Researcher: The target is a nucleotide-binding universal stress protein of the UspA family, from Halobacteria. The site is mostly helical, with an adjoining loop, and the design is an 89-residue minibinder.

Target: MDRPLVVTDPSDRAPELIQEAGELAADADVPLHVLTVVSDEEFQNDAEVIDSIADVEGGSYNTTAEEYAESVANSAITDLLSNLDIETEAIGRAVEGDSERADTILSVAEDNDCDYIFLVGQRRRPTGKAVFGDTAQRVILNSDQYVVTLTE

Starting binder: MSEEERKALERVIEFGKKYSKDYKKLVKQAEKYRKDYEYLAKKSKNKNIRIASAALLILLDAGEKKGMYKSLLFKKLFRKYLKRLEEVL

Structure prediction before any mutation:
């Protein structure tokens, strides 16, 4: 493991995945890349809340979807990885829709010469059977990297 | 601070900590504490308590209505403002 990439995810188990990726990176004495991808819709929904809270604090909302995504990645580093002695890099990317997420993840991994991709890729149906989400399936099928997934 | 304010503050802090790993349940239970958040946001003489309580009320309302409790933003901001309340005690 030389250049791991972990993708943030809103799922409840994403913190466990990010912490595990950090621990493995620390054991290997390598830096960890932390990627957040947001869609235009996700950004617009979050911007409404950010504006409301900025009004309470007497501030103003002034950020791009990419800057917002990077700030989320930085927060994951601070909240989940600050107890580890590792180098980290926060990366934010914006996409128009969910169909572009996998290609964006793969491009970031390639551009940074990543050898491992960590992402939340599976969820359990009510029947207890695990299935891959669309993004994870496309990353697994099209990556030249080792892909590490965690069931949601 | 008054005893009434202290008890309201302790209730909302305990509430936030109790559900800190189950944000779906957090937003579903938030209505029980609405009056405490409103009281703190409006009546506290401490600016940090007023701001944090107002921000948490906005977050909890948004989290319930739009399923926003799932977002990284919700989780980040909720932890930020809960910590700000805890730091007053």
């Amino acid at each position: 493991m030389d250049r791991p990439l972990v993708v943030t995810d809103p799922s409840d188990r994403a913190p466990e995945l990010i912490q595990e990726a950090g621990e493995l990176a620390a054991d290997a004495d390598v830096p960890l890349h932390v990627l957040t991808v947001v869609s235009d819709e996700e950004f617009q929904n979050d911007a409404e809340v950010i504006d409301s809270i900025a009004d309470v604090e007497g501030g103003s909302y002034n950020t791009t979807a990419e800057e917002y995504a990077e700030s989320v990645a930085n927060s994951a580093i601070t909240d989940l990885l600050s107890n580890l002695d590792i180098e980290t890099e926060a990366i934010g990317r914006a996409v128009e829709g969910d169909s572009e997420r996998a290609d964006t993840i793969l491009s970031v991994a390639e551009d940074n010469d990543c050898d491992y991709i960590f992402l939340v890729g599976q969820r359990r149906r009510p029947t207890g059977k695990a299935v891959f989400g669309d993004t994870a399936q496309r990353v697994i099928l099209n990556s030249d990297q080792y892909v590490v997934t965690l069931t949601e | 601070m008054s005893e009434e304010e202290r008890k309201a503050l302790e209730r909302v802090i305990e509430f936030g900590k109790k559900y800190s790993k189950d944000y779906k349940k957090l937003v579903k239970q938030a209505e029980k504490y609405r009056k405490d958040y409103e009281y703190l946001a409006k009546k506290s003489k401490n600016k940090n308590i007023r701001i944090a309580s107002a921000a948490l009320l906005i977050l909890l309302d948004a989290g319930e209505k739009k399923g926003m409790y799932k977002s990284l933003l919700f989780k980040k901001l909720f932890r930020k403002y809960l910590k700000r309340l805890e730091e007053v005690l």

Modeller: All structures and changes in binding here are computed, not measured. Each step mutates the best binder so far, called the reference.

Researcher: The first step is Ser20Pro, at a loop residue with no steady target contact.

Modeller: Predicted binding is essentially unchanged. Proline makes no lasting contact either, and the reference stays.

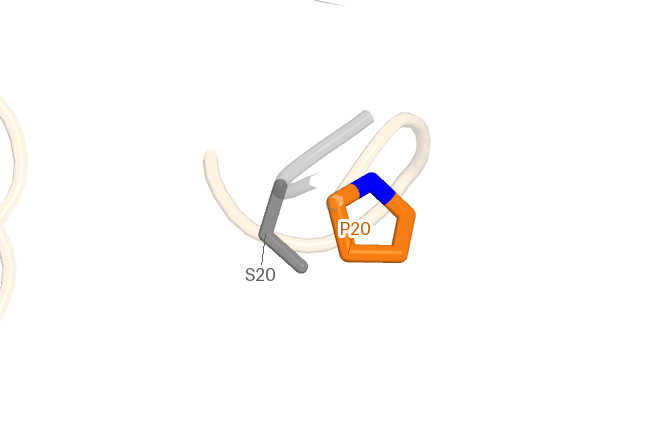
Ser20Pro, with no target residue nearby; close-ups show old side chains gray, new ones orange and target residues blue. Each close-up shows one of several predicted models, with close polar atoms joined by dashes; the discussion ignores those that don't recur across predictions.

Researcher: What about Leu72Pro? This helix 4 leucine rests on the target's Pro10 and Val72.

Modeller: The two tie in silico, so leucine stays. Proline keeps only the target's Val72, suggesting that leucine contributes little here.

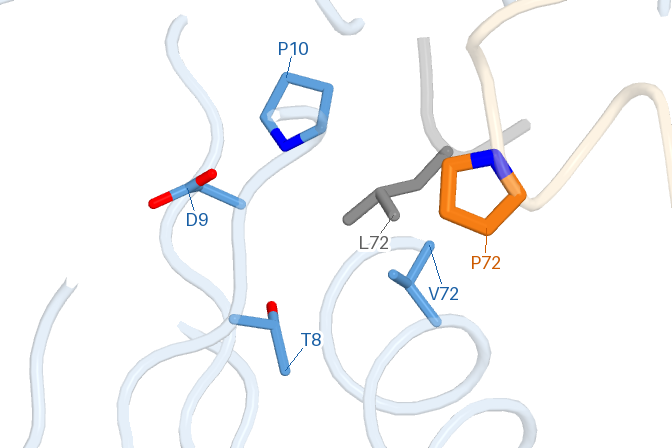
Leu72Pro beside target Pro10 and Val72.

Researcher: And Tyr69Val, at a loop residue with no lasting hold on the target?

Modeller: It outperforms in silico and becomes the reference. Valine has no steady contact either, but binder Ala62 now meets target Val49, so the benefit may be indirect.

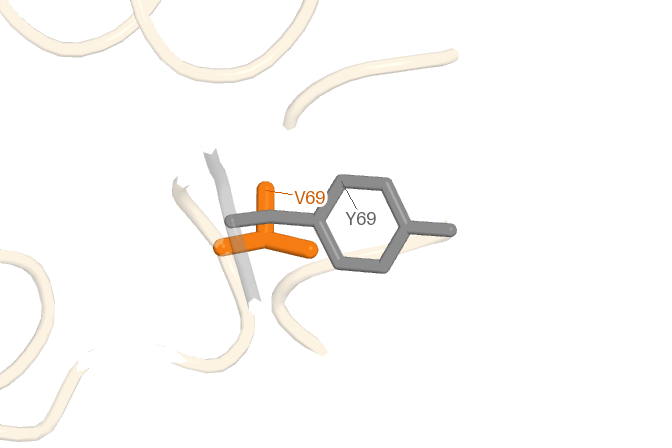
Tyr69Val, with no target residue close enough to draw.

Researcher: Lys70Asp reverses the charge of a loop residue that grazes target Pro10.

Modeller: Predicted binding holds level, and lysine stays. Aspartate also grazes that proline. Binder Lys75 gains a salt bridge to target Asp12 while binder Arg79 loses one to target Asp79, perhaps an even trade.

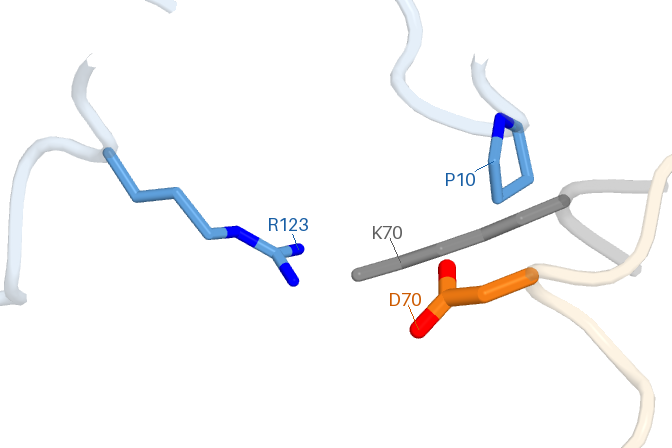
Lys70Asp with target Pro10 and Arg123.

Researcher: Next is Leu59Tyr/Tyr81Leu. Both original residues, in helices 3 and 4, lie against target Ile53; Tyr81 also packs against and hydrogen-bonds to target Glu57.

Modeller: The pair is predicted to diminish binding greatly and is dropped. The binder has no reliable placement. Crowding at 59 or the lost hydrogen bond could be responsible.

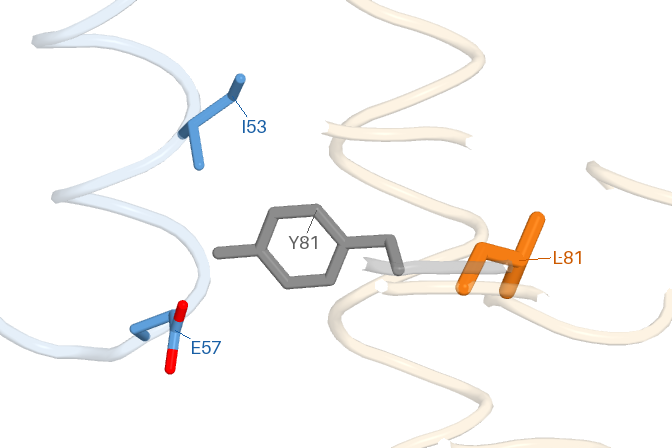
Tyr81Leu overlaid on the reference pose, with target Ile53 and Glu57.

Researcher: How about Leu72Lys/Leu73Trp? In helix 4, Leu72 now brushes target Ala76, and Leu73 sits against target Ile50 and Tyr68.

Modeller: This underperforms in silico and is discarded. Its docking is uncertain; added charge or bulk may suit this largely nonpolar patch poorly.

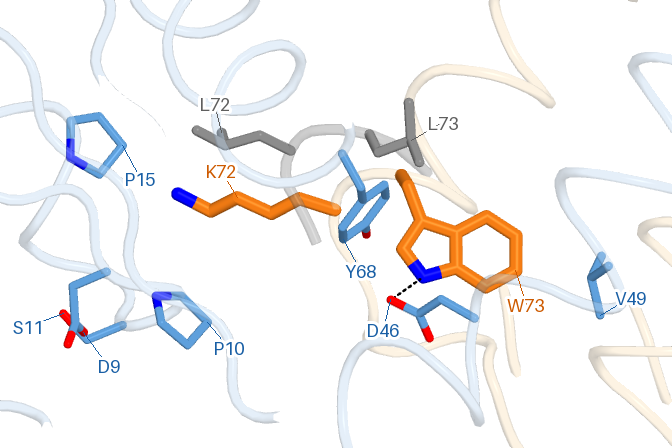
Leu72Lys/Leu73Trp amid target residues including Pro10, Val49 and Tyr68.

Researcher: What does Leu73Val do to that same contact with target Ile50 and Tyr68?

Modeller: It is predicted to boost binding and is kept. Valine packs against target Val72 instead, and binder Lys80 forms a salt bridge with target Glu57. A smaller side chain may let the helix settle better.

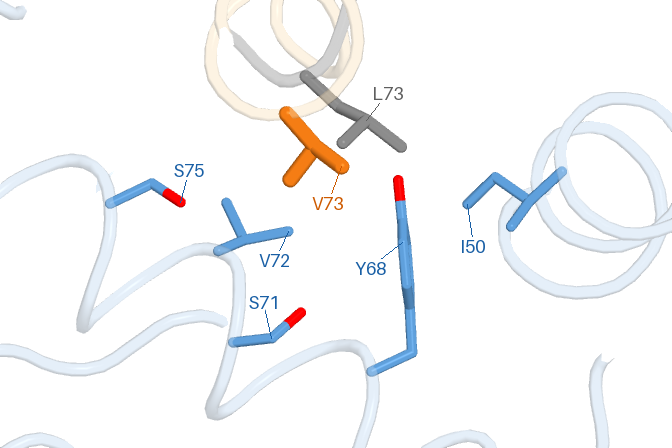
Leu73Val with target Ile50, Tyr68 and Val72.

Researcher: Then Leu77Met/Lys80Arg, in helix 4? Leu77 skims target Ile50 and Ile53, and Lys80 has that salt bridge.

Modeller: No real change is predicted, and neither is kept. Methionine packs against target Ile53, but binder Ala55 leaves it and arginine has no steady partner, so gains and losses may cancel.

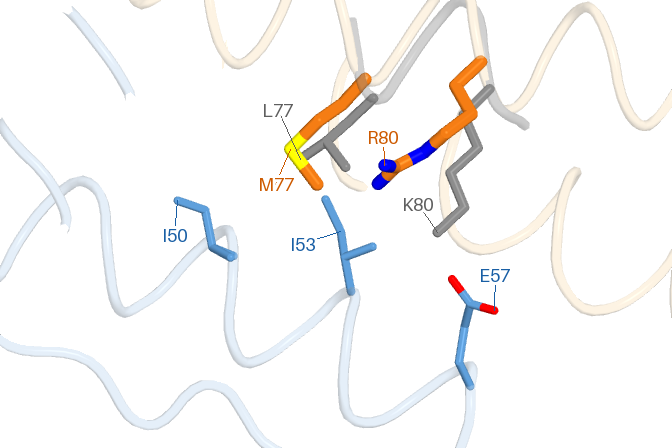
Leu77Met/Lys80Arg with target Ile50, Ile53 and Glu57.

Researcher: Now Leu72Tyr, where leucine currently lies on target Ser75 and Ala76.

Modeller: Tyrosine outperforms in silico and joins the reference. It keeps both contacts and reaches target Leu80. The ring probably covers more nonpolar surface, outweighing the loss of binder Lys80's salt bridge.

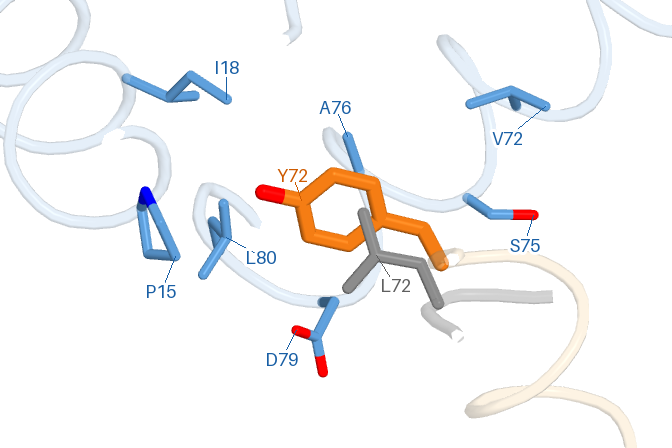
Leu72Tyr with target Ser75, Ala76 and Leu80.

Researcher: And Lys17Arg, in helix 1, where lysine has no regular target partner?

Modeller: It makes no appreciable difference in silico. Arginine finds no partner either, and lysine remains.

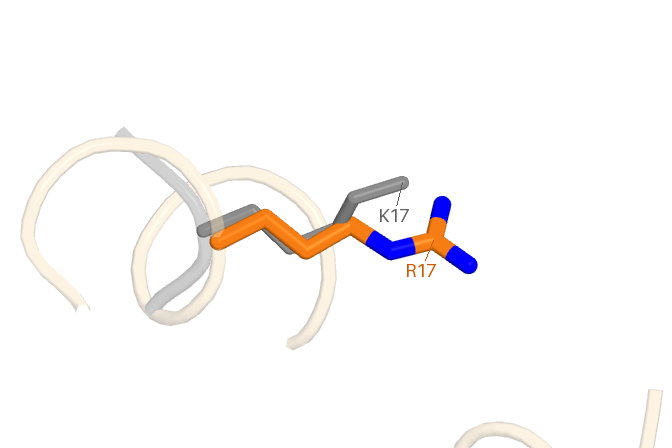
Lys17Arg, with no target residue within drawing range.

Researcher: Consider Lys70Trp/Ser71Glu/Tyr72Asn/Val73Trp. Lys70 now touches target Pro10 and salt-bridges target Asp12, while loop residue Ser71 grazes target Tyr68. Tyr72 covers target Ser75, Ala76 and Leu80, and Val73 meets target Tyr68 and Val72.

Modeller: The set is predicted to diminish binding and is dropped. The binder shifts: Trp70 meets target Asp46, Trp73 meets target Tyr68 and Ser71, Glu71 has no steady contact, and Asn72 makes only glancing ones. Binder Phe74 leaves target Val49 and Ile50. Lost hydrophobic packing is a plausible cause, though no single mutation can be blamed.

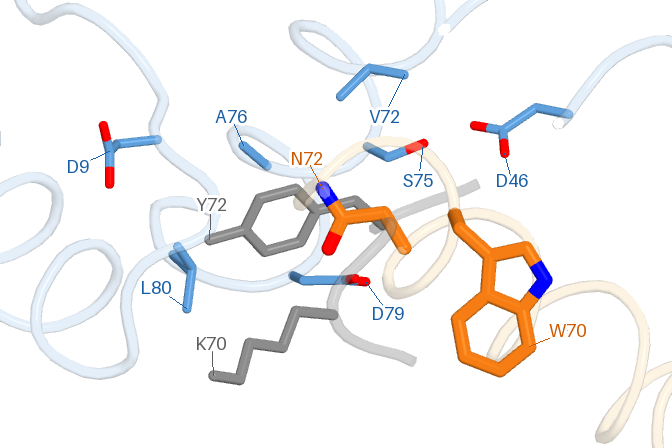
Tyr72Asn and Lys70Trp with target Asp46, Val72, Ser75 and Leu80.

Researcher: What of Ile51Trp? This helix 3 isoleucine rests against target Val56 and Glu57.

Modeller: It underperforms badly in silico, so isoleucine stays. Tryptophan touches the same residues, but binder Tyr81 stops packing against target Glu57. Crowding is possible, though the contacts hardly explain so large a drop.

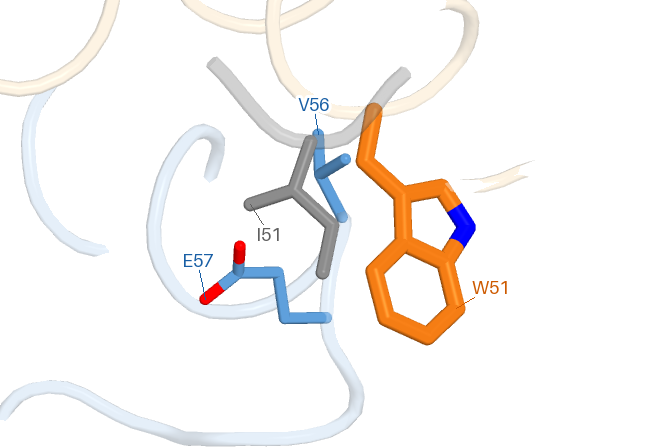
Ile51Trp with target Val56 and Glu57.

Researcher: Next comes Lys24His/Lys70Val/Lys75Arg/Lys76Gln. Lys24, in helix 2, and Lys70 both salt-bridge target Asp12, and Lys70 touches target Pro10. In helix 4, Lys75 pairs with target Asp79 and Lys76 brushes target Ser75.

Modeller: Together they are predicted to boost binding, and all carry forward. Those salt bridges go, leaving His24, Val70 and Arg75 with light contacts, while Gln76 packs against target Ser75. Binder Lys66, Val69 and Ser71 gain, respectively, a salt bridge to target Asp46, packing on target Pro10 and a hydrogen bond to target Tyr68. A better-seated loop may explain the gain.

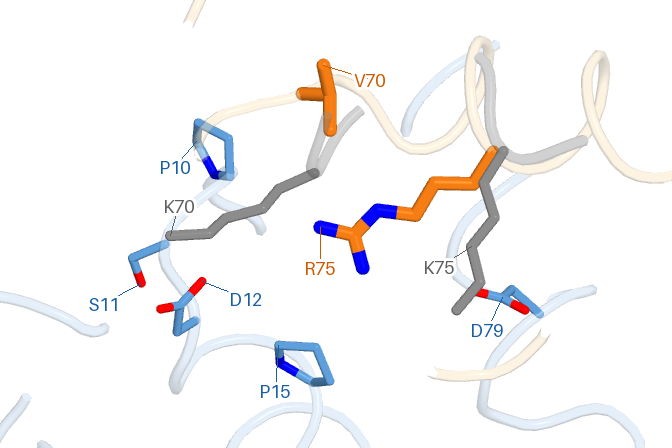
Lys70Val and Lys75Arg with target Pro10, Asp12 and Asp79.

Researcher: And Val70Phe/Gln76Asn, where valine skims target Pro10 and glutamine lies on target Ser75?

Modeller: The pair outperforms in silico and is adopted. Both new residues touch those partners only lightly. Binder Lys66 loses its salt bridge, but binder Met68 settles against target Asn45, Asp46 and Val49, so the benefit may again come through the loop.

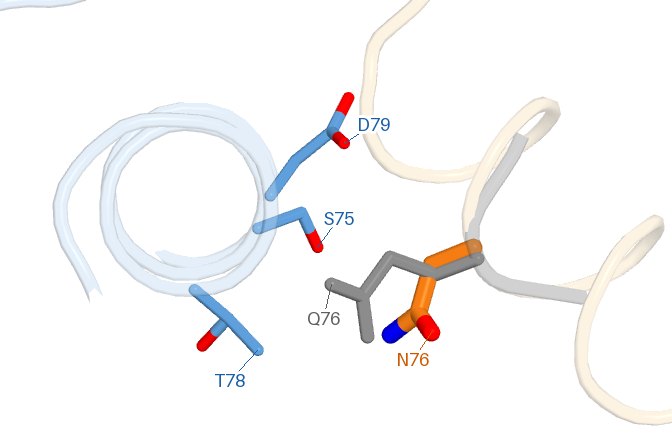
Gln76Asn with target Ser75, Thr78 and Asp79.

Researcher: What about Met68Arg/Tyr72Ile? Met68 has those loop contacts. Tyr72 now hydrogen-bonds to the backbone of target Asp9 and packs against target Ile18, Val72, Ser75, Ala76 and Leu80.

Modeller: A steep fall in binding is predicted, and the reference stands. Arginine only grazes target Pro10 and Ser11. Isoleucine contacts target Ser75, Ala76 and Asp79, without tyrosine's reach or hydrogen bond. Binder residues 69, 71 and 73 also lose contacts, suggesting that the whole segment loosens.

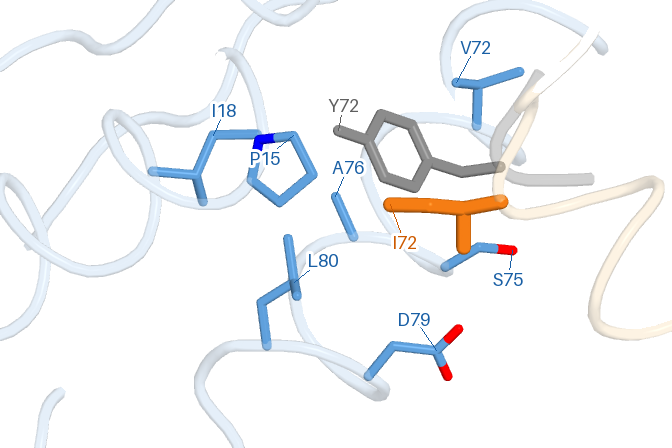
Tyr72Ile with target Ile18, Ser75, Ala76 and Leu80.

Researcher: How does Tyr81Trp fare? Tyrosine packs against target Ile53 and Glu57, hydrogen-bonding to the latter.

Modeller: It is predicted to diminish binding sharply and is not kept. Tryptophan retains the packing but lacks the hydrogen bond, and contacts rearrange around binder residues 67 to 72. Tyrosine's size and hydroxyl probably both matter.

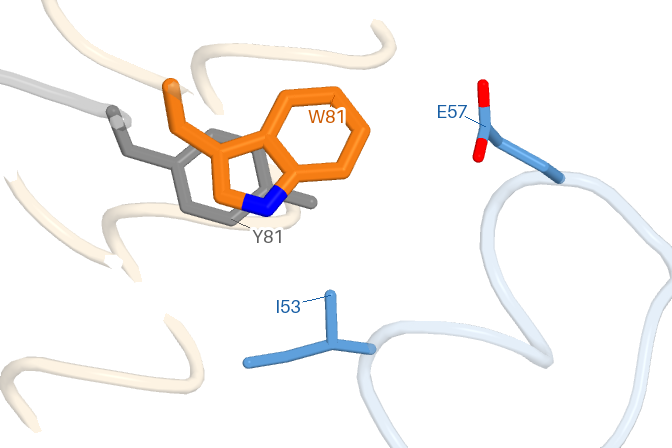
Tyr81Trp with target Ile53 and Glu57.

Researcher: Take Ile51Arg/Tyr72Asp/Tyr81Trp/Arg84Asp. Ile51 lies on target Val56 and Glu57, both tyrosines have the contacts just described, and Arg84, in helix 4, salt-bridges target Glu57.

Modeller: This underperforms severely in silico and is dropped. No dependable pose emerges. The aspartates may be repelled by this acidic site, but Tyr81Trp alone already fares badly.

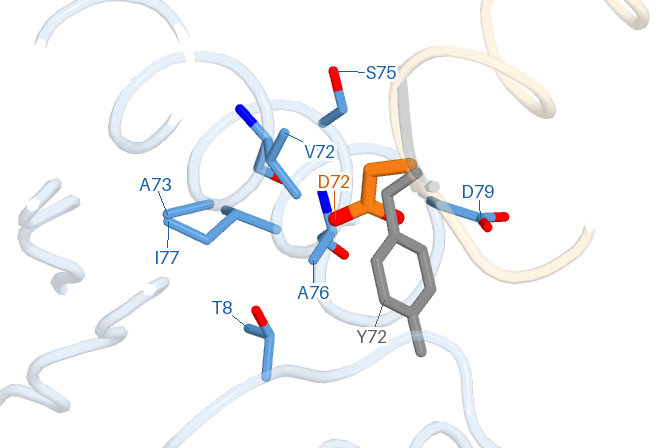
Tyr72Asp overlaid on the reference pose, with target Val72, Ala76 and Asp79.

Researcher: Which design is best overall?

Modeller: The one carrying Lys24His/Tyr69Val/Lys70Phe/Leu72Tyr/Leu73Val/Lys75Arg/Lys76Asn. It far outperforms the start in silico, with a confidently predicted interface.

Its sequence: MSEEERKALERVIEFGKKYSKDYHKLVKQAEKYRKDYEYLAKKSKNKNIRIASAALLILLDAGEKKGMVFSYVFRNLFRKYLKRLEEVL

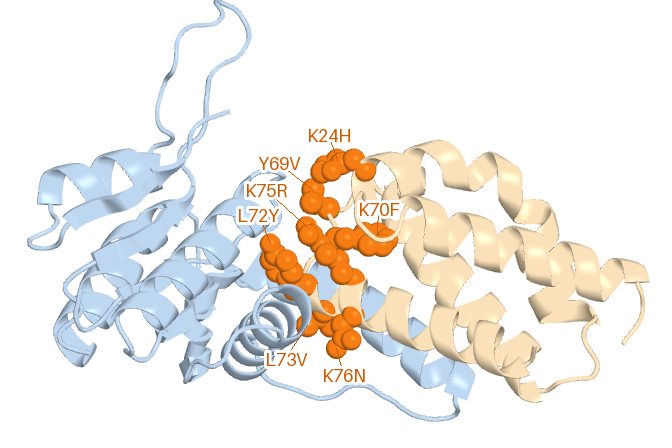
The final complex, with target pale blue, binder pale orange and mutated side chains as orange spheres.

Researcher: So what does this target want from a binder?

Modeller: The predictions favor hydrophobic packing with well-placed hydrogen bonds. Binder Ile51, Ala54, Ile58, Leu59 and Ala62 cover the target helix from Val49 to Glu57, with Met68 and Phe74 alongside. Tyrosine suits binder position 72, reaching target Leu80 and the Asp9 backbone, and position 81, bonding to target Glu57. Compact valines suit binder positions 69 and 73. Binder Arg79 and Arg84 complement target Asp79 and Glu57, though extra salt bridges do not reliably help.

The predictions argue against tryptophan at binder position 51 or 81. Less certainly, since these appear only in combinations, they disfavor tryptophan at 73, arginine at 68, and charged or smaller replacements for Tyr72.